# Substitutions in a minibinder against the SSB domain of *Fusobacterium nucleatum*

A β-sheet surface that mixes hydrophobic and aromatic side chains with lysines, arginines and glutamate poses a problem of balance: a binder must cover the nonpolar area without leaving charges stripped of water and unpaired. The target here, the SSB domain of the single-stranded DNA-binding protein from *Fusobacterium nucleatum* subsp. *nucleatum*, presented such a surface to a helical minibinder of 68 residues. All structures and effects on binding were computed by a predictive model, and none was measured.

Target sequence: MNLVVLNGRLTRDPELKFGQSGKAYSRFSIAVDRPFQSSSDKNSQTADFINCVAFGKTAEFIGEYFRKGRKILLNGRLQMSQYESEGKKITTYVVIADSVEFGE

Starting binder sequence: SKSAREYIDEAYRLMERLRRGSEPRRIYAGEANVLVFMLVNAEKAGDRDMIEEVAEDGRELGEEARNA

Predicted structure:
């Protein structure tokens, strides 16, 4: 089972793109508040920023109805990719949003 | 025309540059990470149309981040 459920808000307006085949994608990042925060220490970060992509009709819906700061509730999958670049092995993680709705 | 590998390297360099930048530009680093992810998967699928679309998207992201 690979399931991610996130409730957060968009960090900027989502990007909506179409390939020549008509396939749509939308890239976006969401800020998800942490339940506990360090008051003044080395860790001043209050939210996690999660890299997301959506495809097809989900991507079109995001591009049409969501803007910077809008709350979003999504469920999706965490997907990894690995490659080598300039002698380094690089690993990236992205959430693929399978379903989205407005968040509170 | 550039290879998929060249586009992947460019997107990775963009991501790293944005990650080291000022706060306004660092927000774009997560978006660049999505581009790297998409390019790698498009290369594995042999999807040249997606490779070229994502590469153009990366040029736009870099310009947008520069103006941030």
């Amino acid at each position: 089972m690979n399931l991610v459920v996130l409730n957060g808000r968009l960090t900027r307006d989502p990007e909506l793109k179409f390939g020549q085949s008509g396939k749509a994608y939308s890239r976006f990042s969401i800020a998800v508040d942490r339940p506990f925060q360090s008051s003044s220490d080395k860790n001043s970060q209050t939210a996690d920023f999660i890299n997301c992509v959506a495809f097809g009709k989900t991507a079109e819906f995001i591009g049409e109805y969501f803007r910077k700061g809008r709350k979003i509730l999504l469920n999706g999958r965490l997907q990894m990719s690995q490659y080598e670049s300039e002698g380094k092995k690089i690993t990236t993680y992205v959430v693929i949003a399978d379903s989205v709705e407005f968040g509170e | 025309s550039k290879s998929a590998r060249e586009y992947i390297d460019e997107a990775y360099r963009l991501m790293e540059r944005l990650r080291r930048g000022s706060e306004p530009r660092r927000i774009y680093a997560g978006e660049a990470n999505v581009l790297v992810f998409m390019l790698v998967n498009a290369e594995k699928a042999g999807d040249r149309d997606m490779i070229e679309e994502v590469a153009e998207d990366g040029r736009e992201l870099g310009e947008e981040a520069r103006n941030a």

Each variant was made from, and compared with, the best design up to that point, called the parent. Residues belong to the binder unless identified as the target's.

## V34F/E53T

V34F/E53T was predicted to weaken binding greatly. In the parent, V34 of helix 2 sat among target R27, N51, V53 and V94, whereas E53 of helix 3 only grazed the target. The variant could not be placed reliably. A phenyl ring may have been too large for the valine's niche, but the two substitutions were not separated.

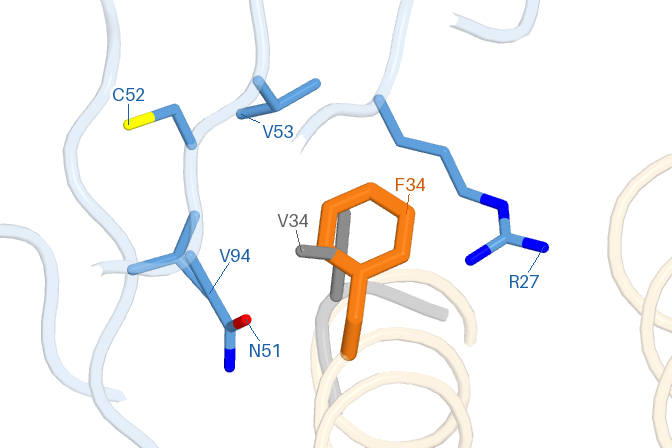
V34F with target R27, N51, C52, V53 and V94; close-ups show the old side chain in gray, the new one in orange and target residues in blue. In every panel, a dashed line is a polar contact in that particular model; the description keeps to bonds found in a majority of the models.

## D9Q

D9Q, in helix 1, underperformed the parent in silico. Glutamine removed a negative charge and lengthened the side chain, yet kept the hydrogen bond to target S85, and M50 gained contact with target K23. These contacts did not explain the decline.

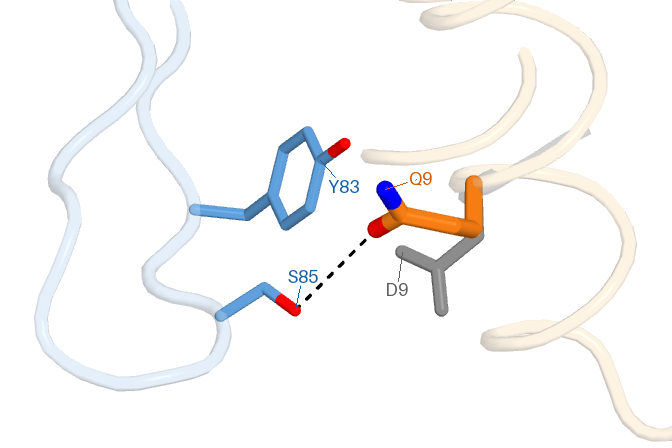
D9Q with target Y83 and S85.

## G30Y/D47W

With G30Y/D47W, the modelled interaction probably became weaker. Y30 in helix 2 reached target F49, where glycine had made little contact, while loop residue 47 exchanged a salt bridge with target K23 for packing against target F55. Helix 1 gained contacts, but N33, V34 and F37 lost theirs with target T92, V94 and S81, respectively. The added bulk may have unsettled helix 2.

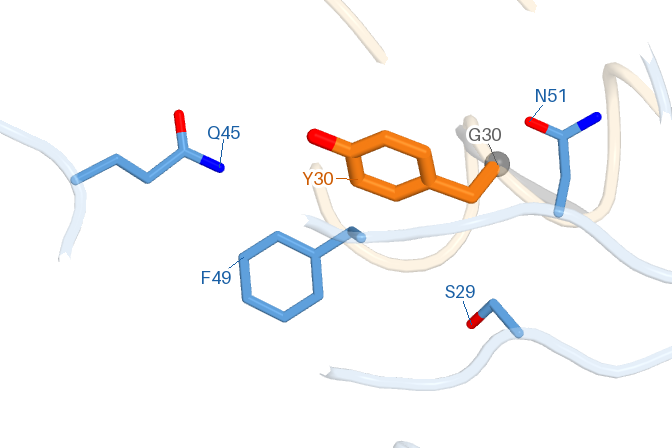
G30Y with target S29, Q45, F49 and N51.

## D9L

D9L probably weakened predicted binding. Leucine could not form the aspartate's hydrogen bond to target S85 and only brushed target I90. R5 picked up polar contacts with target S85 and E86, but M38 lost its packing against target F55, so the likely cost may have arisen away from position 9.

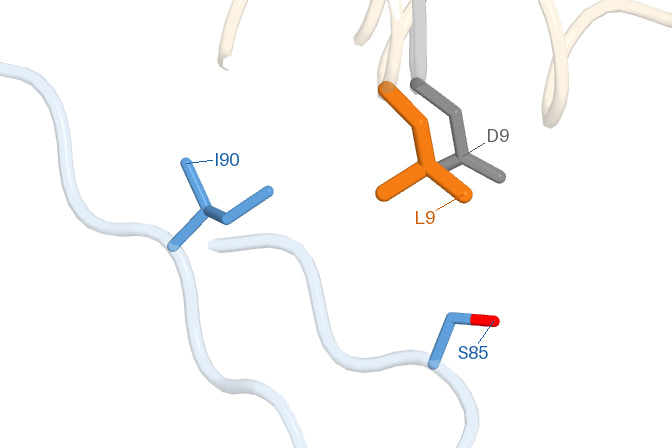
D9L with target S85 and I90.

## D47E/D49L

The modelled interaction became far weaker with D47E/D49L. D47 had formed a salt bridge with target K23, and D49 in helix 3 had rested against target Q20. No dependable binding geometry emerged for the variant. Lengthening the acid or placing leucine beside a polar target loop could each have been responsible.

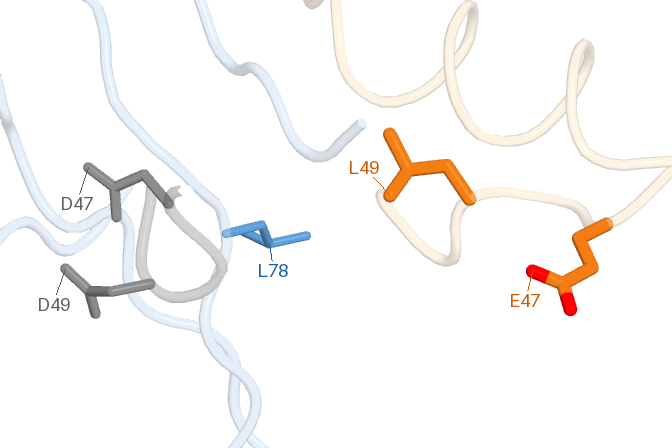
D47E/D49L with target L78, the old binder superimposed on the new pose.

## L61Q

L61Q alone was predicted to weaken binding severely. L61 in helix 3 had lain against target R27, and with glutamine the binder's placement became uncertain. Leucine can cover the aliphatic part of an arginine and help hold neighboring helices together, and a polar amide may have served less well in either role.

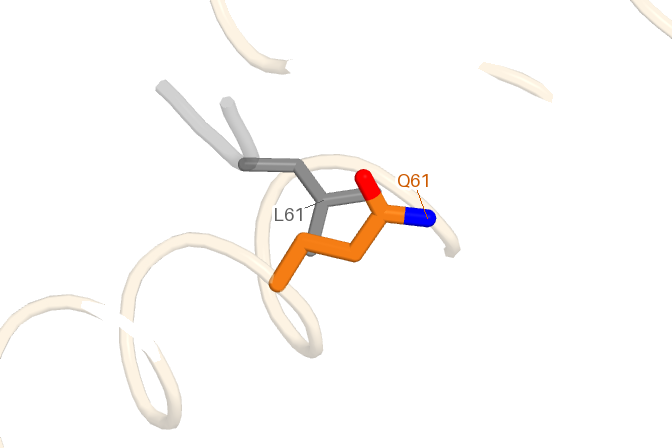
L61Q, the old binder superimposed on the new pose, with no target residue near enough to be drawn.

## D9V

D9V left predicted binding essentially unchanged, and the parent was retained. Valine gave up the hydrogen bond to target S85, while Y12, the G30 backbone and F37 gained contacts with target K88, N51 and I96, respectively. Since glutamine had kept that bond and fared worse, the bond alone did not appear to govern this position.

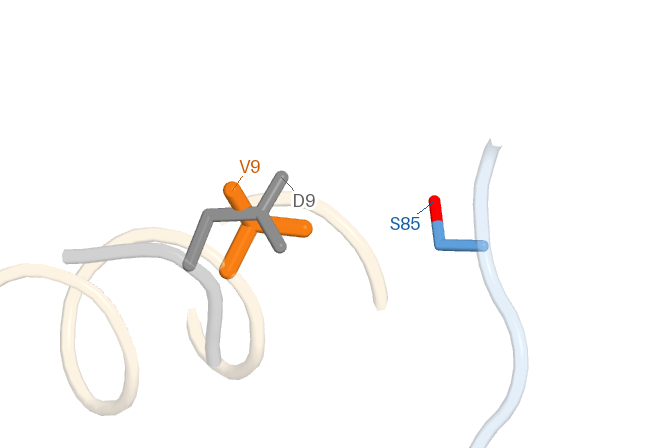
D9V with target S85.

## R5H/F37E

R5H/F37E performed about as well as the parent in silico and was not carried forward. H5 in helix 1 lost the arginine's hydrogen bond to the backbone of target E84. F37 in helix 2 had covered target Q79, S81 and V94; glutamate still met target V94 and hydrogen-bonded to target Q79, S81 and T92. This patch, rich in amide and hydroxyl groups, seemed to accept polar bonding in place of aromatic packing, although the substitutions could have offset each other.

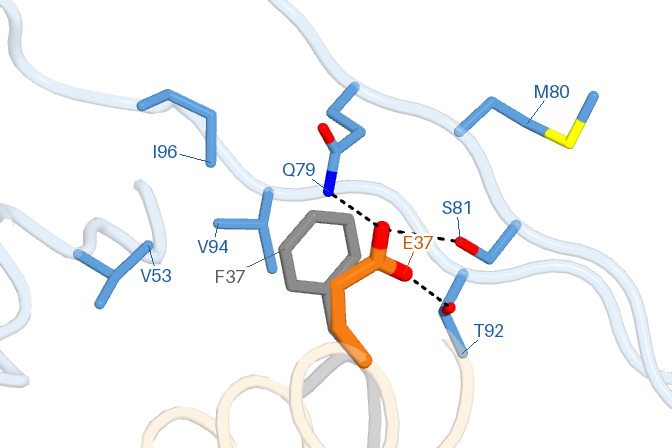
F37E with target V53, Q79, M80, S81, T92, V94 and I96.

## R5K/E6Q

R5K/E6Q was predicted to strengthen binding and became the parent. K5 hydrogen-bonded to target Y83 instead of the target E84 backbone, and Y12 gained a hydrogen bond to target K88. Position 6 made no persistent target contact in either form, though removing its charge may have helped near target E84 and E86. Neither substitution could be credited alone.

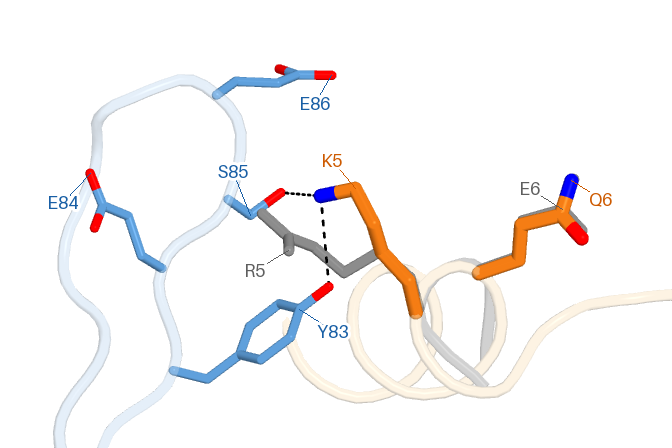
R5K/E6Q with target Y83, E84, S85 and E86.

## K5R/E31D

The modelled interaction grew stronger with K5R/E31D. The restored R5 lay against target Y83 and regained its bond to the target E84 backbone. In helix 2, D31 kept the glutamate's salt bridges to target R12 and R27, although Y28 and L35 lost contact with those arginines. The shorter acid may have held the same pairing with less conformational freedom to lose, but its effect was not isolated. The new parent carried E6Q/E31D relative to the start.

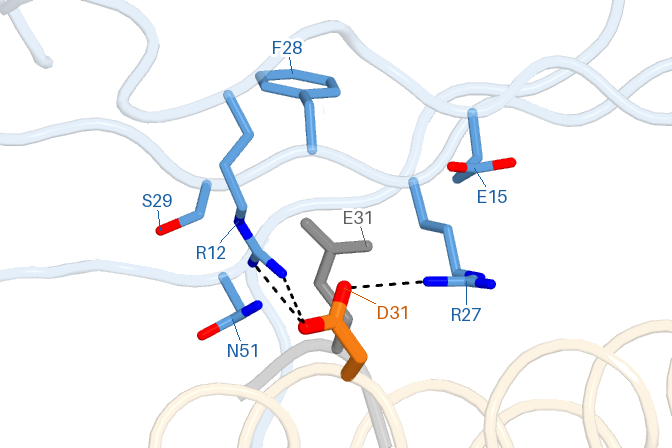
E31D with target R12, E15, R27, F28, S29 and N51.

## N33H/D49E

N33H/D49E made no appreciable difference to predicted binding and was set aside. H33 in helix 2 preserved the asparagine's contact with target T92 and its hydrogen bond to the target Y93 backbone, and also reached target N51. E49, like aspartate, bonded to the backbone of target Q20 and S21. Conservation of these polar roles was consistent with the neutral outcome.

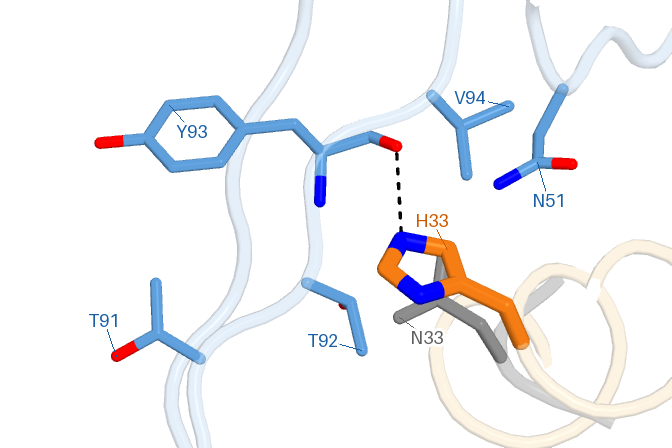
N33H with target N51, T91, T92, Y93 and V94.

## N33L/E53L

In silico, N33L/E53L roughly matched the parent, which stayed in place. L33 still touched target T92 but lost the hydrogen bond to the target Y93 backbone. E53 had lain along target K17, F18 and G19, whereas L53 met target F18, G19 and Y25. V34 also lost contact with target V53 and V94. Gains and losses may have cancelled.

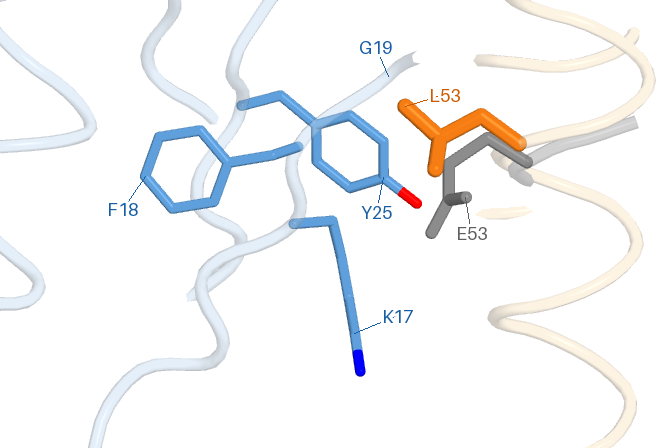
E53L with target K17, F18, G19 and Y25.

## M50F

M50F, in helix 3, weakened the modelled interaction. Both side chains contacted target K23 and Y25, but with phenylalanine the nearby E53 lost its packing against target K17 and F18. Despite contacts gained elsewhere, the rigid ring may have fitted this spot less well than flexible methionine.

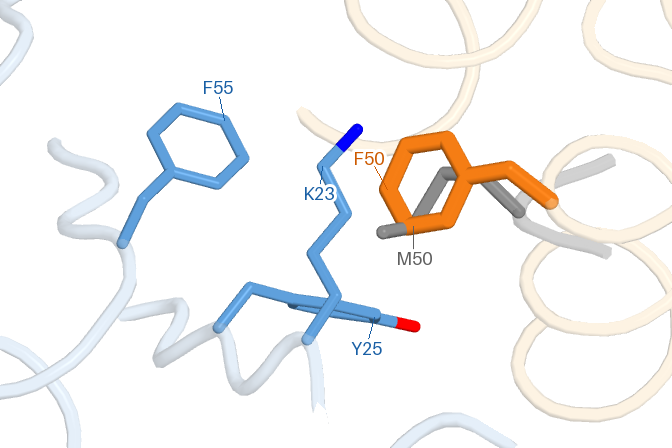
M50F with target K23, Y25 and F55.

## E53L

On its own, E53L slightly outperformed the parent in silico and was carried forward. Leucine retained the contacts with target K17, F18 and G19 and added target Y25, suggesting that a nonpolar side chain suited this partly aromatic surface. Because N33L/E53L had been neutral on the same parent, N33L probably carried a small cost.

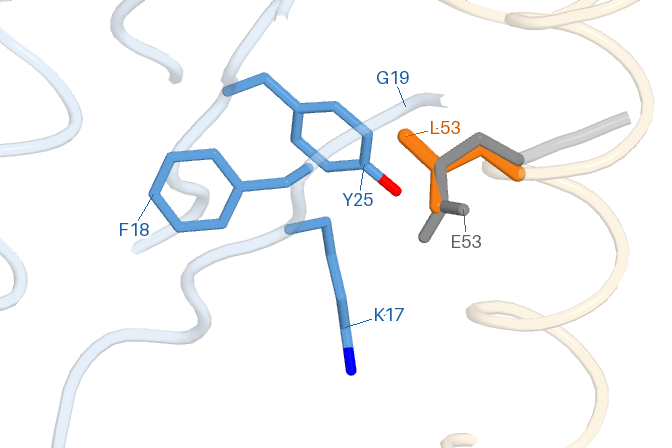
E53L with target K17, F18, G19 and Y25.

## I27A

I27A was predicted to strengthen binding slightly and was incorporated into the parent. This helix 2 position made only marginal contact with target R12 before and after, and no other contact changed. The contacts therefore offered no reason for the gain.

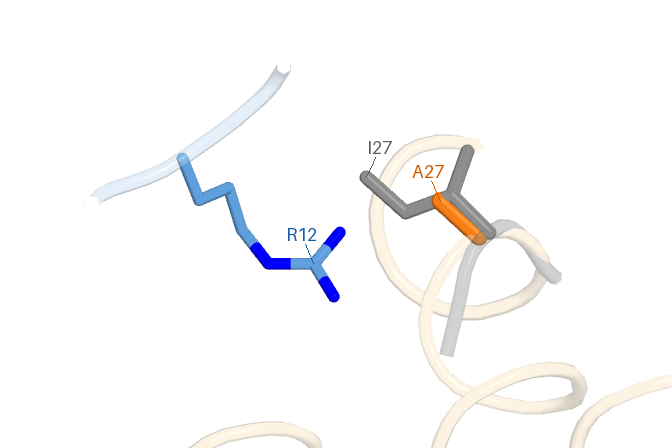
I27A with target R12.

## D31F/D49E

D31F/D49E underperformed in silico. F31 lay against target R12, R27, F28 and S29 but forfeited the salt bridges to both arginines. E49 hydrogen-bonded to the target loop at Q20 and S21, which D49 had scarcely reached in this parent. As D49E had earlier appeared in a neutral variant, the loss of charge at position 31 was the likelier cause.

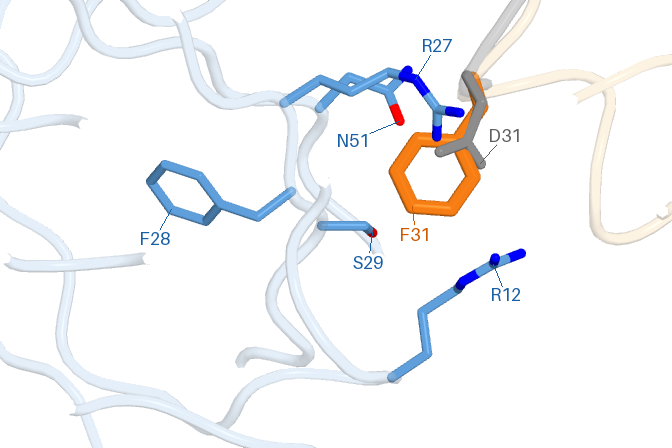
D31F with target R12, R27, F28, S29 and N51.

## R13N/D31E

Predicted binding weakened with R13N/D31E. Position 13 in helix 1 had no lasting target contact as either residue. E31 kept the salt bridges to target R12 and R27 and added contact with target F28, while D47 lost its salt bridge to target K23. The result agreed with a preference for aspartate at position 31, although an indirect effect of R13N could not be excluded.

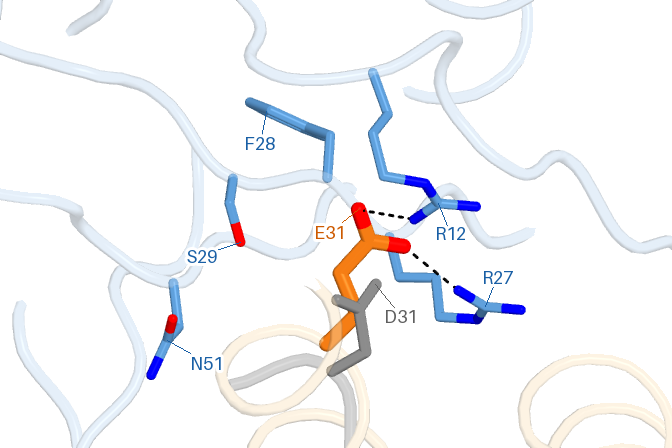
D31E with target R12, R27, F28, S29 and N51.

## E6Q/I27A/E31D/E53L

The best design overall was the variant produced by I27A, which carried E6Q/I27A/E31D/E53L. It far outperformed the starting binder in silico, and its interface was predicted with confidence.

Final binder sequence: SKSARQYIDEAYRLMERLRRGSEPRRAYAGDANVLVFMLVNAEKAGDRDMIELVAEDGRELGEEARNA

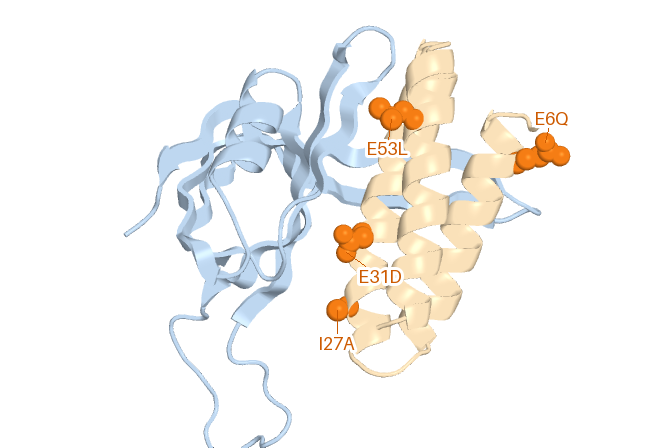
The final complex, with the target in pale blue, the binder in pale orange and the side chains changed by E6Q/I27A/E31D/E53L as orange spheres.

## What the predictions favored at this site

Helix 2 carried the center of the modelled interface. The predictions favored an acid at position 31, apparently best as aspartate, paired with target R12 and R27, although this position was never varied alone. Nearby, the compact V34 met target R27, N51 and V94, and M38 covered target Y25, V53 and F55. Position 33 seemed best served by a side chain able to hydrogen-bond to the target Y93 backbone. F37 spread across the target strands, though glutamate appeared tolerable there.

On helix 3, the predictions favored aliphatic side chains around target Y25, with methionine over phenylalanine at position 50 and, slightly, leucine over glutamate at 53. Leucine was strongly preferred to glutamine at 61, even though L61 was not among the final contacts, which hinted at a structural role. The acids D47, D57 and E60 paired with target K23, R27 and K17, respectively. On helix 1, I8, D9 and Y12 met target Y83, S85 and I90, and no replacement tried for D9 improved predicted binding.

The predictions argued against L61Q and M50F and, on the less direct evidence of paired substitutions, against aromatic bulk at positions 31 and 34, D47E/D49L and probably G30Y/D47W. Added contacts alone were a poor guide: the favored designs kept their acids paired with the target's basic residues and covered its nonpolar surface without added bulk.